A valine in one of the target's strands offers a binder both a greasy side chain and a backbone to hydrogen-bond with, and it lies beside a helix bearing leucines and charged residues. The target is an MPN domain-containing protein from Bacillota, possibly one domain of it, and the binder is a nanobody, numbered sequentially along its chain. All structures and effects on binding here are computational judgments from a structure prediction model, not measurements.

Target sequence: MASGTTCGAPCSPRAAEPVRPYGRGGPDVSAQRRLVIGRRLLQQVLEHCLEEKPLEACGILAGKQGVVTSAFATDNARRSTVLYEVDPEQQGEALRRIAERGEELLGIYHSHPKAPAVPSQSDIAQAVHYPDAIRLIVSLDGPTEVGAFRIADGRVEEVPLQVLERLGGDFCDLRGWRG

Starting nanobody: QVQLVESGGGLVQPGGSLRLSCAASGSNFRYRSMGWYRQAPGKQRELVAHITSGGSAEYADSVKGRFTISRDNAKNTVYLQMNSLKPEDTAVYYCNEEFRVWTPSGSFLGTFYGSWGQGTQVTVSS

This is the structural model for those sequences.
């Protein structure tokens, strides 16, 4: 079940679009969205996080309109138990594949082997670089928890997380990939 | 990271018995809930039996009264004793950890599994 899922074909060259400016400060009520993920895909994300223990795992979530349709496991460039950085080459490759698939970047996931499933101060500080991406945090410290968060302007807001039994999705393992 | 190795499968006549073993590596086995699962060709993997860290067991209806799950925390091992085997029990049998997942705010997200091993083949054939 966890093994052998293939990921999509190579994408066209960089398709990154400029970040659109949002209106004044606060989140728009129409922007209160749930993050929706299939049980099988979340299972594969959790397996990645468990495999990396005691190191923090990380990766990228893609899809449309808050619905996750693919996940990209990446190496943690920090190789750390308490910090993460998505490998920059693998991030670039993930974004290329996301564009090829007609998807959008929805989020960044990482694990906390020894901390709760809420953003740390380091996580909040790093969020300035991806203000629109949802943070999916997997705690492996005691009972496993999974939280989804929006972090903008230093403000943390929990995003409702919904797991659907029949929603499909592709897990793409980029660990070890080199461009 | 927990590695799980299944063993004890084989070919057996209907009505026969087999005992499957699942050896776990890694720490904290005694605190983990464990399950046995099976997958027949062309079918989805299904839960057969589950045992909590405290030793409480539950079973799929199709195996109640015939199968017994047990654990030995000193040996980091889970067992499945299979009696009165039937041809429909033919499958690859896997063990895995089960865990329940919640959001930090307390919403239940479901029951999830650790990593799968290679499994052990059980074939019941006359």
């Amino acid at each position: 079940m966890a093994s052998g899922t293939t990921c999509g074909a190579p994408c066209s060259p960089r398709a990154a679009e400029p970040v659109r400016p949002y209106g004044r400060g606060g989140p728009d009520v129409s922007a209160q969205r749930r993050l929706v993920i299939g049980r099988r895909l979340l299972q594969q994300v959790l397996e990645h996080c468990l495999e990396e223990k005691p190191l923090e795992a990380c990766g990228i979530l893609a899809g449309k309109q808050g619905v996750v349709t693919s996940a990209f496991a990446t190496d943690n460039a920090r190789r750390s138990t308490v910090l993460y950085e998505v490998d920059p080459e693998q991030q670039g490759e993930a974004l290329r594949r996301i564009a090829e698939r007609g998807e959008e970047l929805l989020g960044i996931y990482h694990s906390h082997p020894k901390a709760p499933a809420v953003p740390s101060q380091s996580d909040i500080a790093q969020a300035v670089h991806y203000p629109d991406a949802i943070r999916l945090i997997v705690s492996l410290d005691g009972p496993t928890e999974v939280g989804a968060f929006r972090i903008a302007d230093g403000r943390v807001e929990e995003v409702p997380l919904q797991v659907l039994e029949r929603l499909g999705g592709d897990f793409c393992d980029l660990r070890g990939w080199r461009g | 990271q927990v590695q799980l190795v299944e063993s004890g499968g084989g070919l057996v006549q209907p009505g026969g018995s087999l005992r499957l073993s699942c050896a776990a590596s890694g720490s904290n086995f005694r605190y983990r809930s464990m399950g046995w699962y099976r997958q027949a060709p062309g079918k989805q993997r299904e839960l057969v039996a589950h045992i909590t860290s405290g030793g409480s067991a539950e079973y799929a209806d199709s195996v109640k009264g015939r199968f017994t799950i047990s654990r030995d925390n000193a040996k980091n091992t889970v067992y499945l004793q299979m009696n009165s085997l039937k041809p429909e029990d033919t499958a690859v049998y896997y063990c895995n950890e089960e865990f329940r997942v919640w959001t930090p705010s307390g919403s239940f997200l479901g029951t999830f599994y650790g990593s799968w091993g290679q499994g052990t083949q059980v074939t019941v054939s006359s």

That valine, target V146, pairs with the backbone of binder W102 in CDR3, while binder F99 and F112 lean on the helix around target L46. Every substitution below is in the binder.

Round 1 is V101->F + S105->D in CDR3. V101 rests against target T144, E145 and V146, and S105 hydrogen-bonds to target E158. The variant scores far below the start, and the model cannot place it reliably. A phenyl ring may crowd the strand, and aspartate may repel E158.

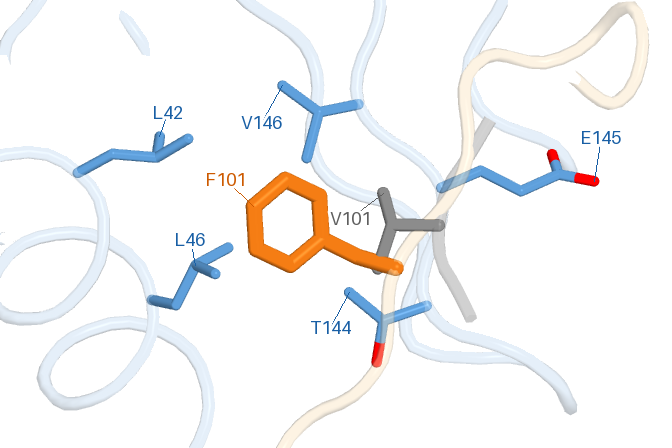
V101->F near target T144, E145 and V146, with the old side chain gray, the new one orange and target residues blue. In every panel, a dashed line is a polar contact in that particular model; the text counts only contacts that most of the models share.

Round 2 makes E98->D + F112->L in CDR3. E98 has no lasting target contact, while F112 covers target R39, L42, Q43 and L46. Predicted affinity rises, and this becomes the running best. L112 keeps all but L46, binder F99 gains target Q43, and binder Y113 loses its backbone hydrogen bond to Q43. Leucine may fit the helix more easily, although D98, still out of contact, could contribute by shaping the loop.

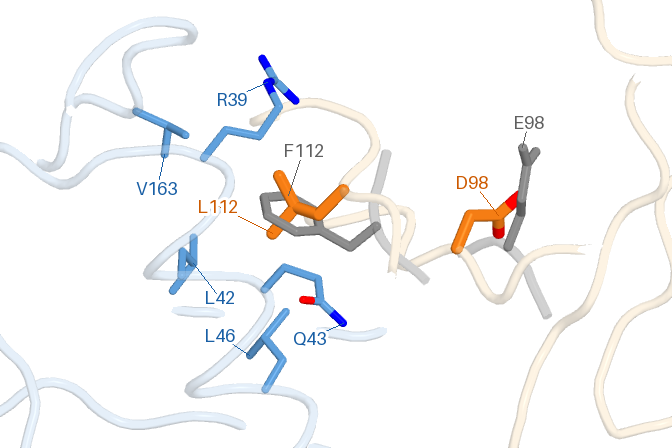
F112->L + E98->D, shown with target R39, L42, Q43 and L46.

Round 3 pairs S27->A in CDR1 with T103->I in CDR3. S27 grazes target E51, and T103 grazes target E145 and V146. The pair ranks much lower than the running best. A27 makes no regular contact, and I103 only brushes V146 and E158. Such small shifts do not explain the drop.

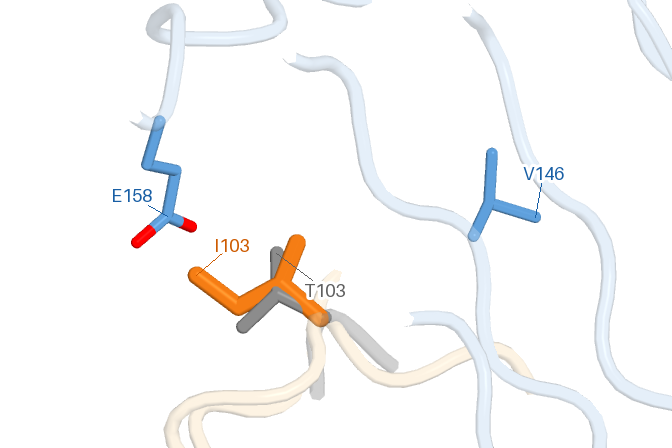
T103->I beside target V146 and E158.

Round 4 stays in CDR1 with S27->L + N28->D. S27 lies at the edge of target E51, and N28 hydrogen-bonds to the backbone of target L50, E51 and K53. The change is expected to reduce affinity sharply, and no dependable complex emerges. Asparagine can donate hydrogen bonds to carbonyls exposed at a helix end and aspartate cannot, which is a plausible cause.

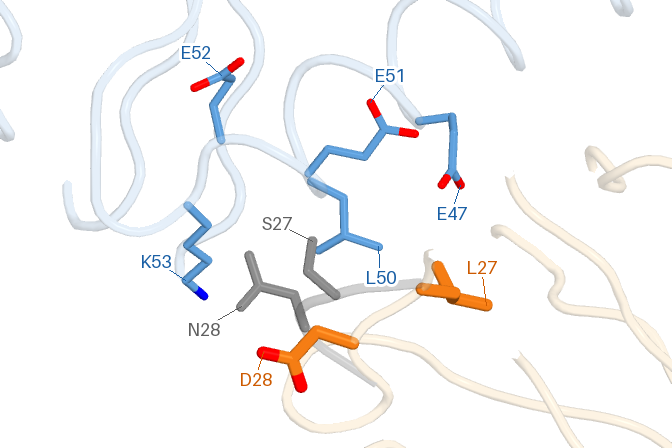
N28->D + S27->L, overlaid on the earlier design's pose near target L50, E51 and K53.

Round 5 tries S27->T + R100->Y, at residues that only skim target E51 and T144, respectively. It scores far below the running best, with its placement uncertain. Those light contacts offer no clear explanation.

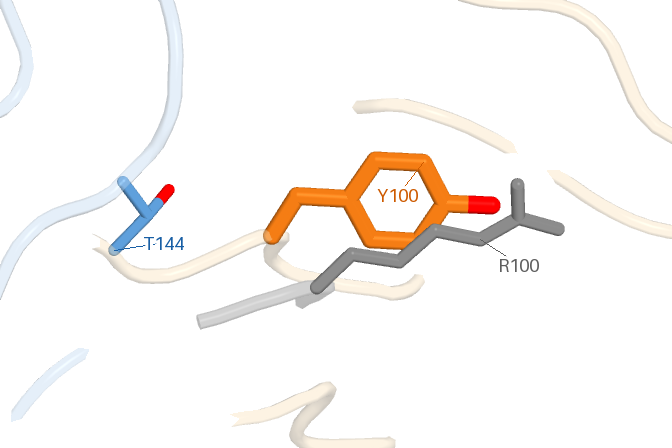
R100->Y, overlaid on the earlier design's pose beside target T144.

In round 6, V101->I + L112->I, the old valine touches target T144 and V146, and the leucine touches target R39, L42 and Q43. Predicted affinity falls steeply. I101 trades T144 for L46, and I112 keeps the same partners, but binder T111 loses its backbone hydrogen bond to R39. Extra bulk at 101 or branching near the backbone at 112 may displace the loop.

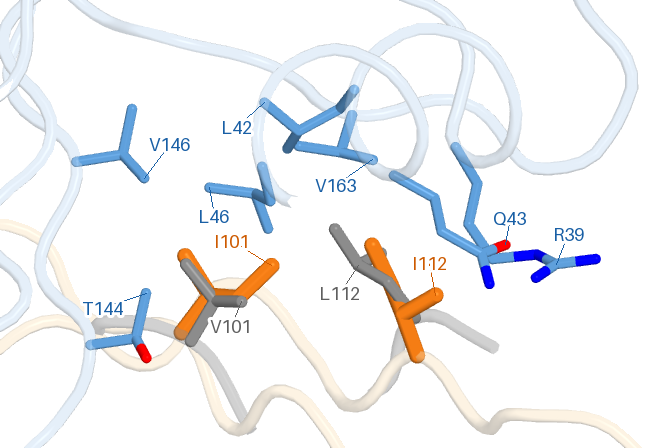
L112->I + V101->I among target R39, L42, Q43, L46, T144 and V146.

Round 7 combines N28->D with P104->L. N28 holds the target backbone at the helix end, and P104 nestles against target A117, V118 and G147. The variant ranks far lower and has no trustworthy pose. Losing the asparagine donor could suffice, but losing proline's rigidity may also unsettle CDR3.

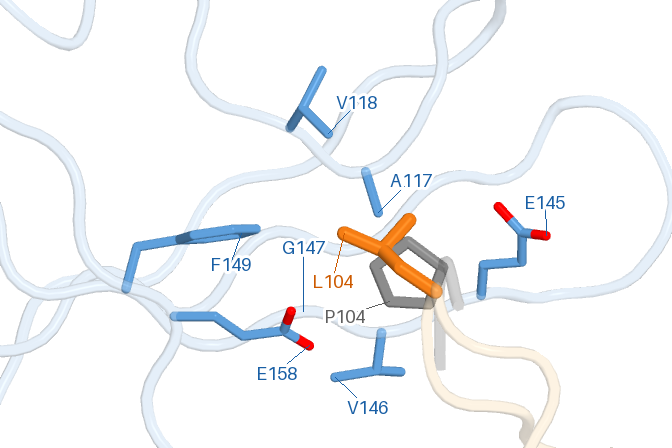
P104->L near target A117, V118 and G147.

Round 8 brings E97->Y + F99->L in CDR3. E97 sits near the like-charged target E47, and F99 lies across target Q43, L46 and L50. This is expected to hurt badly. Y97 removes the repulsion and hydrogen-bonds to Q43, but L99 touches only L46 and T144. Binder R32 also loses L50, and binder N28 loses target K53. Leucine probably covers too little of the helix.

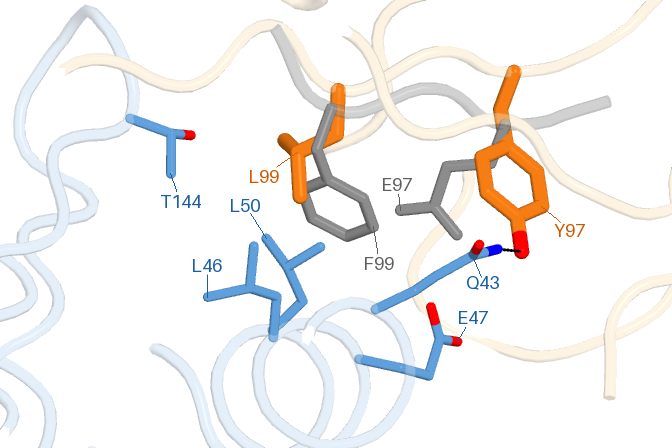
F99->L + E97->Y facing target Q43, L46, E47 and L50.

Round 9 is S27->K + L109->F, where S27 brushes target E51 and L109, in CDR3, meets target V163. It scores far below the running best. Both new residues keep those partners, yet binder N28 exchanges its usual backbone hydrogen bonds for one to target E47. Either larger side chain may shift CDR1 off the helix end.

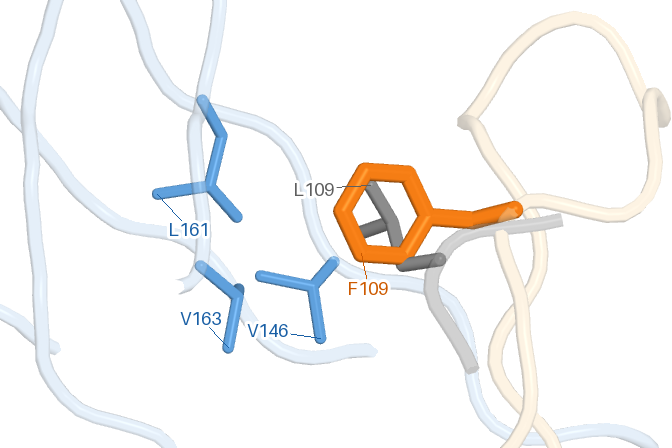
L109->F next to target V146, L161 and V163.

Round 10 makes Y31->F + L112->Y. Y31, in CDR1, touches target L50 and K53, and L112 touches target R39, L42 and Q43. Predicted affinity falls. F31 moves to K53 and P54, binder R32 loses L50, and Y112 loses L42. Thinner coverage of these helix leucines may be the cost.

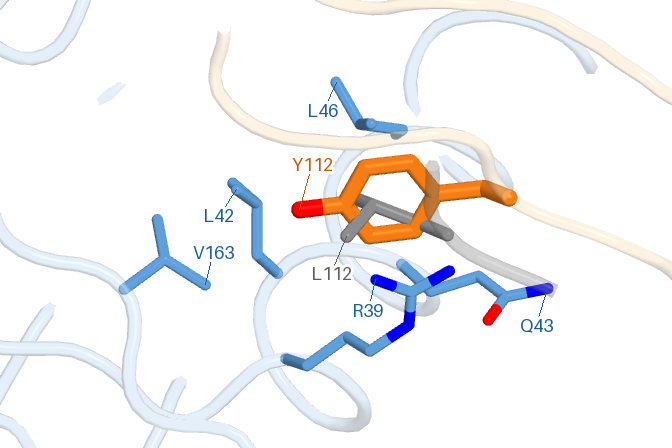
L112->Y against target R39, L42, Q43 and L46.

Round 11 tests Y31->W + F99->M, replacing residues that share target L50, with Y31 also on target K53 and F99 on target Q43 and L46. The variant ranks lower. W31 keeps only K53, M99 retains both leucines but swaps Q43 for T144, and binder N28 loses its bond to K53. Flexible methionine may be an incomplete stand-in for the ring.

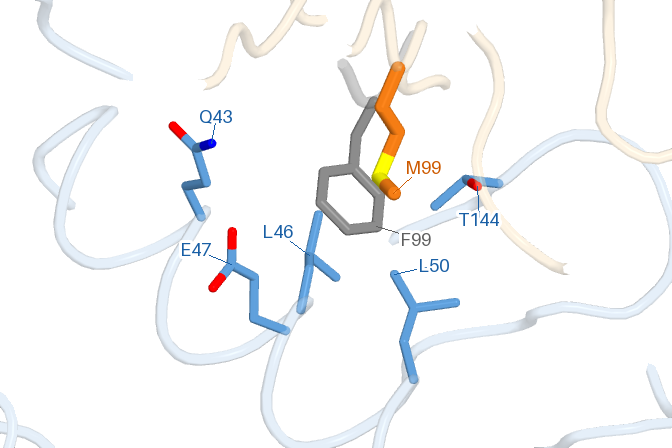
F99->M near target Q43, L46, L50 and T144.

Round 12 turns to CDR2 with G54->R + A57->T, neither old residue having a persistent target contact. The pair is expected to enhance affinity and is carried forward as the running best. R54 forms a salt bridge with target D141, while T57 stays out of contact. The charge pair is the likelier reason, though it is not tested alone.

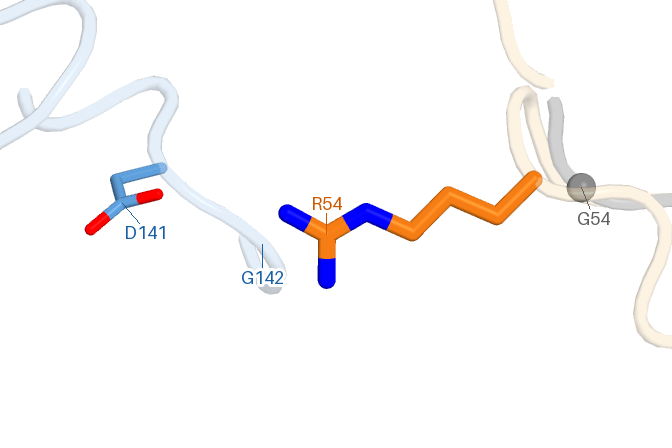
G54->R beside target D141 and G142.

Round 13 is Y31->W + T103->D. Y31 now touches target K53, and T103 skims target E145, V146 and E158. It scores far below the new running best. W31 adds L50 and D103 only grazes V146, while binder N28 loses its bonds to target E51 and K53, and binder Q1 its bond to E51. Tryptophan may disturb CDR1, and aspartate may suit the nearby glutamates poorly.

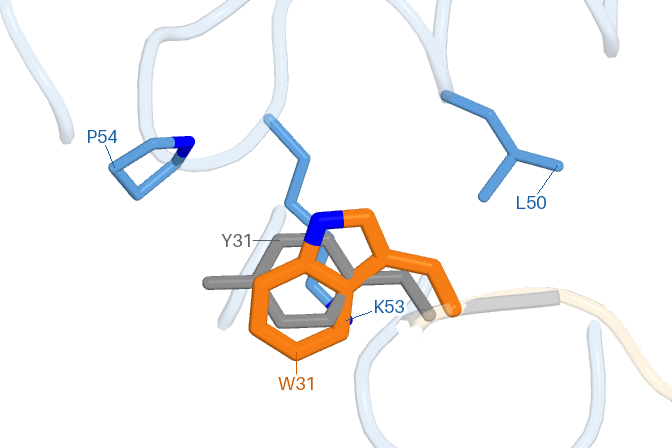
Y31->W near target L50, K53 and P54.

Round 14 applies Y31->D + F99->L to the tyrosine on target K53 and the phenylalanine on target Q43, L46 and L50. Predicted affinity falls a long way. D31 gains a salt bridge to K53, but L99 again gives up Q43 and L50, and binder Q1 and N28 lose the same bonds as in round 13. The salt bridge apparently cannot make up for a looser hold on the helix.

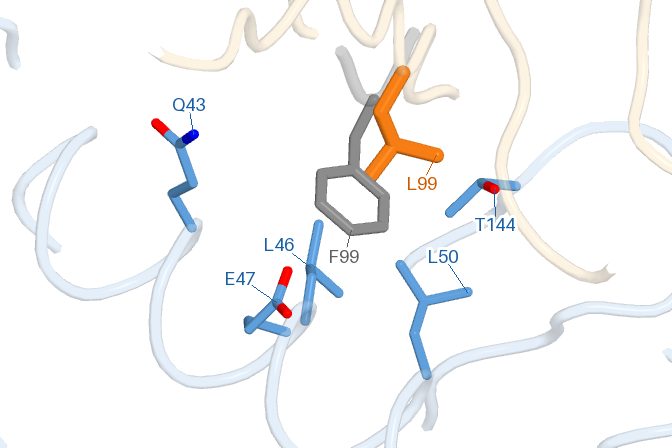
F99->L facing target Q43, L46, L50 and T144.

Round 15 makes V101->M + P104->R. V101 contacts target T144 and V146, and P104 contacts target A117, V118 and G147. The variant ranks far lower, with no convincing docked position. Long side chains may not fit where compact ones hold the loop against the strand.

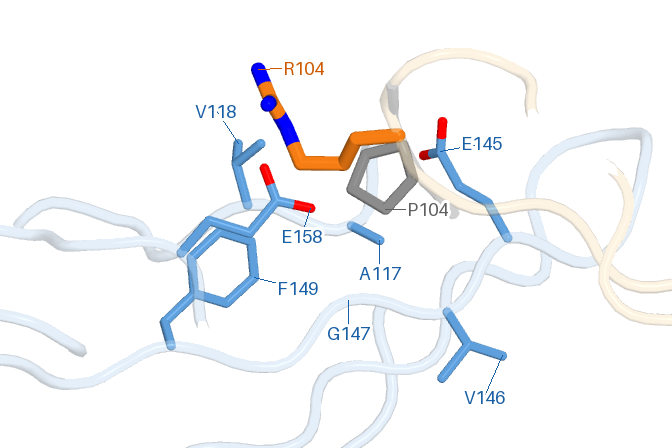
P104->R near target A117, V118 and G147.

Round 16 is R30->E + S33->N, at CDR1 positions with no sustained target contact. It scores above the running best and replaces it. Neither new residue engages the target, though binder F99 gains target E47. The contacts do not explain the gain, which may come from loop shape or overall charge.

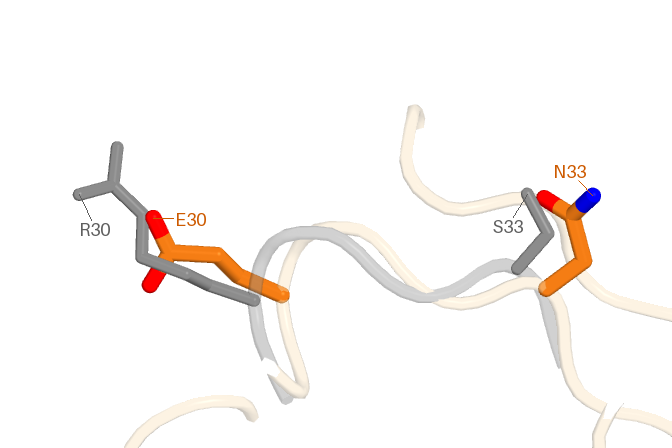
R30->E + S33->N, with no target residue close enough to be drawn.

The round 16 design is the overall best, ranking far above the start with a confidently modelled interface. It carries R30->E + S33->N + G54->R + A57->T + E98->D + F112->L.

Final nanobody: QVQLVESGGGLVQPGGSLRLSCAASGSNFEYRNMGWYRQAPGKQRELVAHITSRGSTEYADSVKGRFTISRDNAKNTVYLQMNSLKPEDTAVYYCNEDFRVWTPSGSFLGTLYGSWGQGTQVTVSS

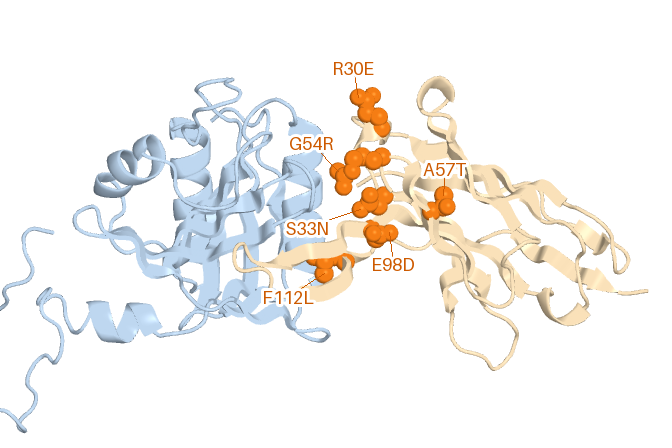
The final complex, with the target pale blue, the binder pale orange and side chains that differ from the start as orange spheres.

The predictions favor a binder that grips the helix and strand together, though paired substitutions leave each position's share uncertain. On the helix, they favor phenylalanine at binder 99 over target Q43, L46, E47 and L50, and leucine at 112 against target R39, L42 and Q43. At the helix end, they favor a hydrogen-bond donor, binder N28, for the backbone of target L50, E51 and K53, with binder Y31 against K53 and binder R32 bridging to target E47. Along the strand, they favor compact binder V101 and P104 flanking W102, whose backbone pairs with target T144 and V146, and binder L109 on target V163. Arginine at binder 54 may help near target D141, but that salt bridge is not among the final design's contacts.

The predictions argue against aspartate at binder 28, larger residues at 101 or 104, and giving up the ring at 99. Every variant altering 27, 31 or 103 also ranks lower. A new polar contact is not expected to pay off if it loosens the hold on target L50 and the helix end.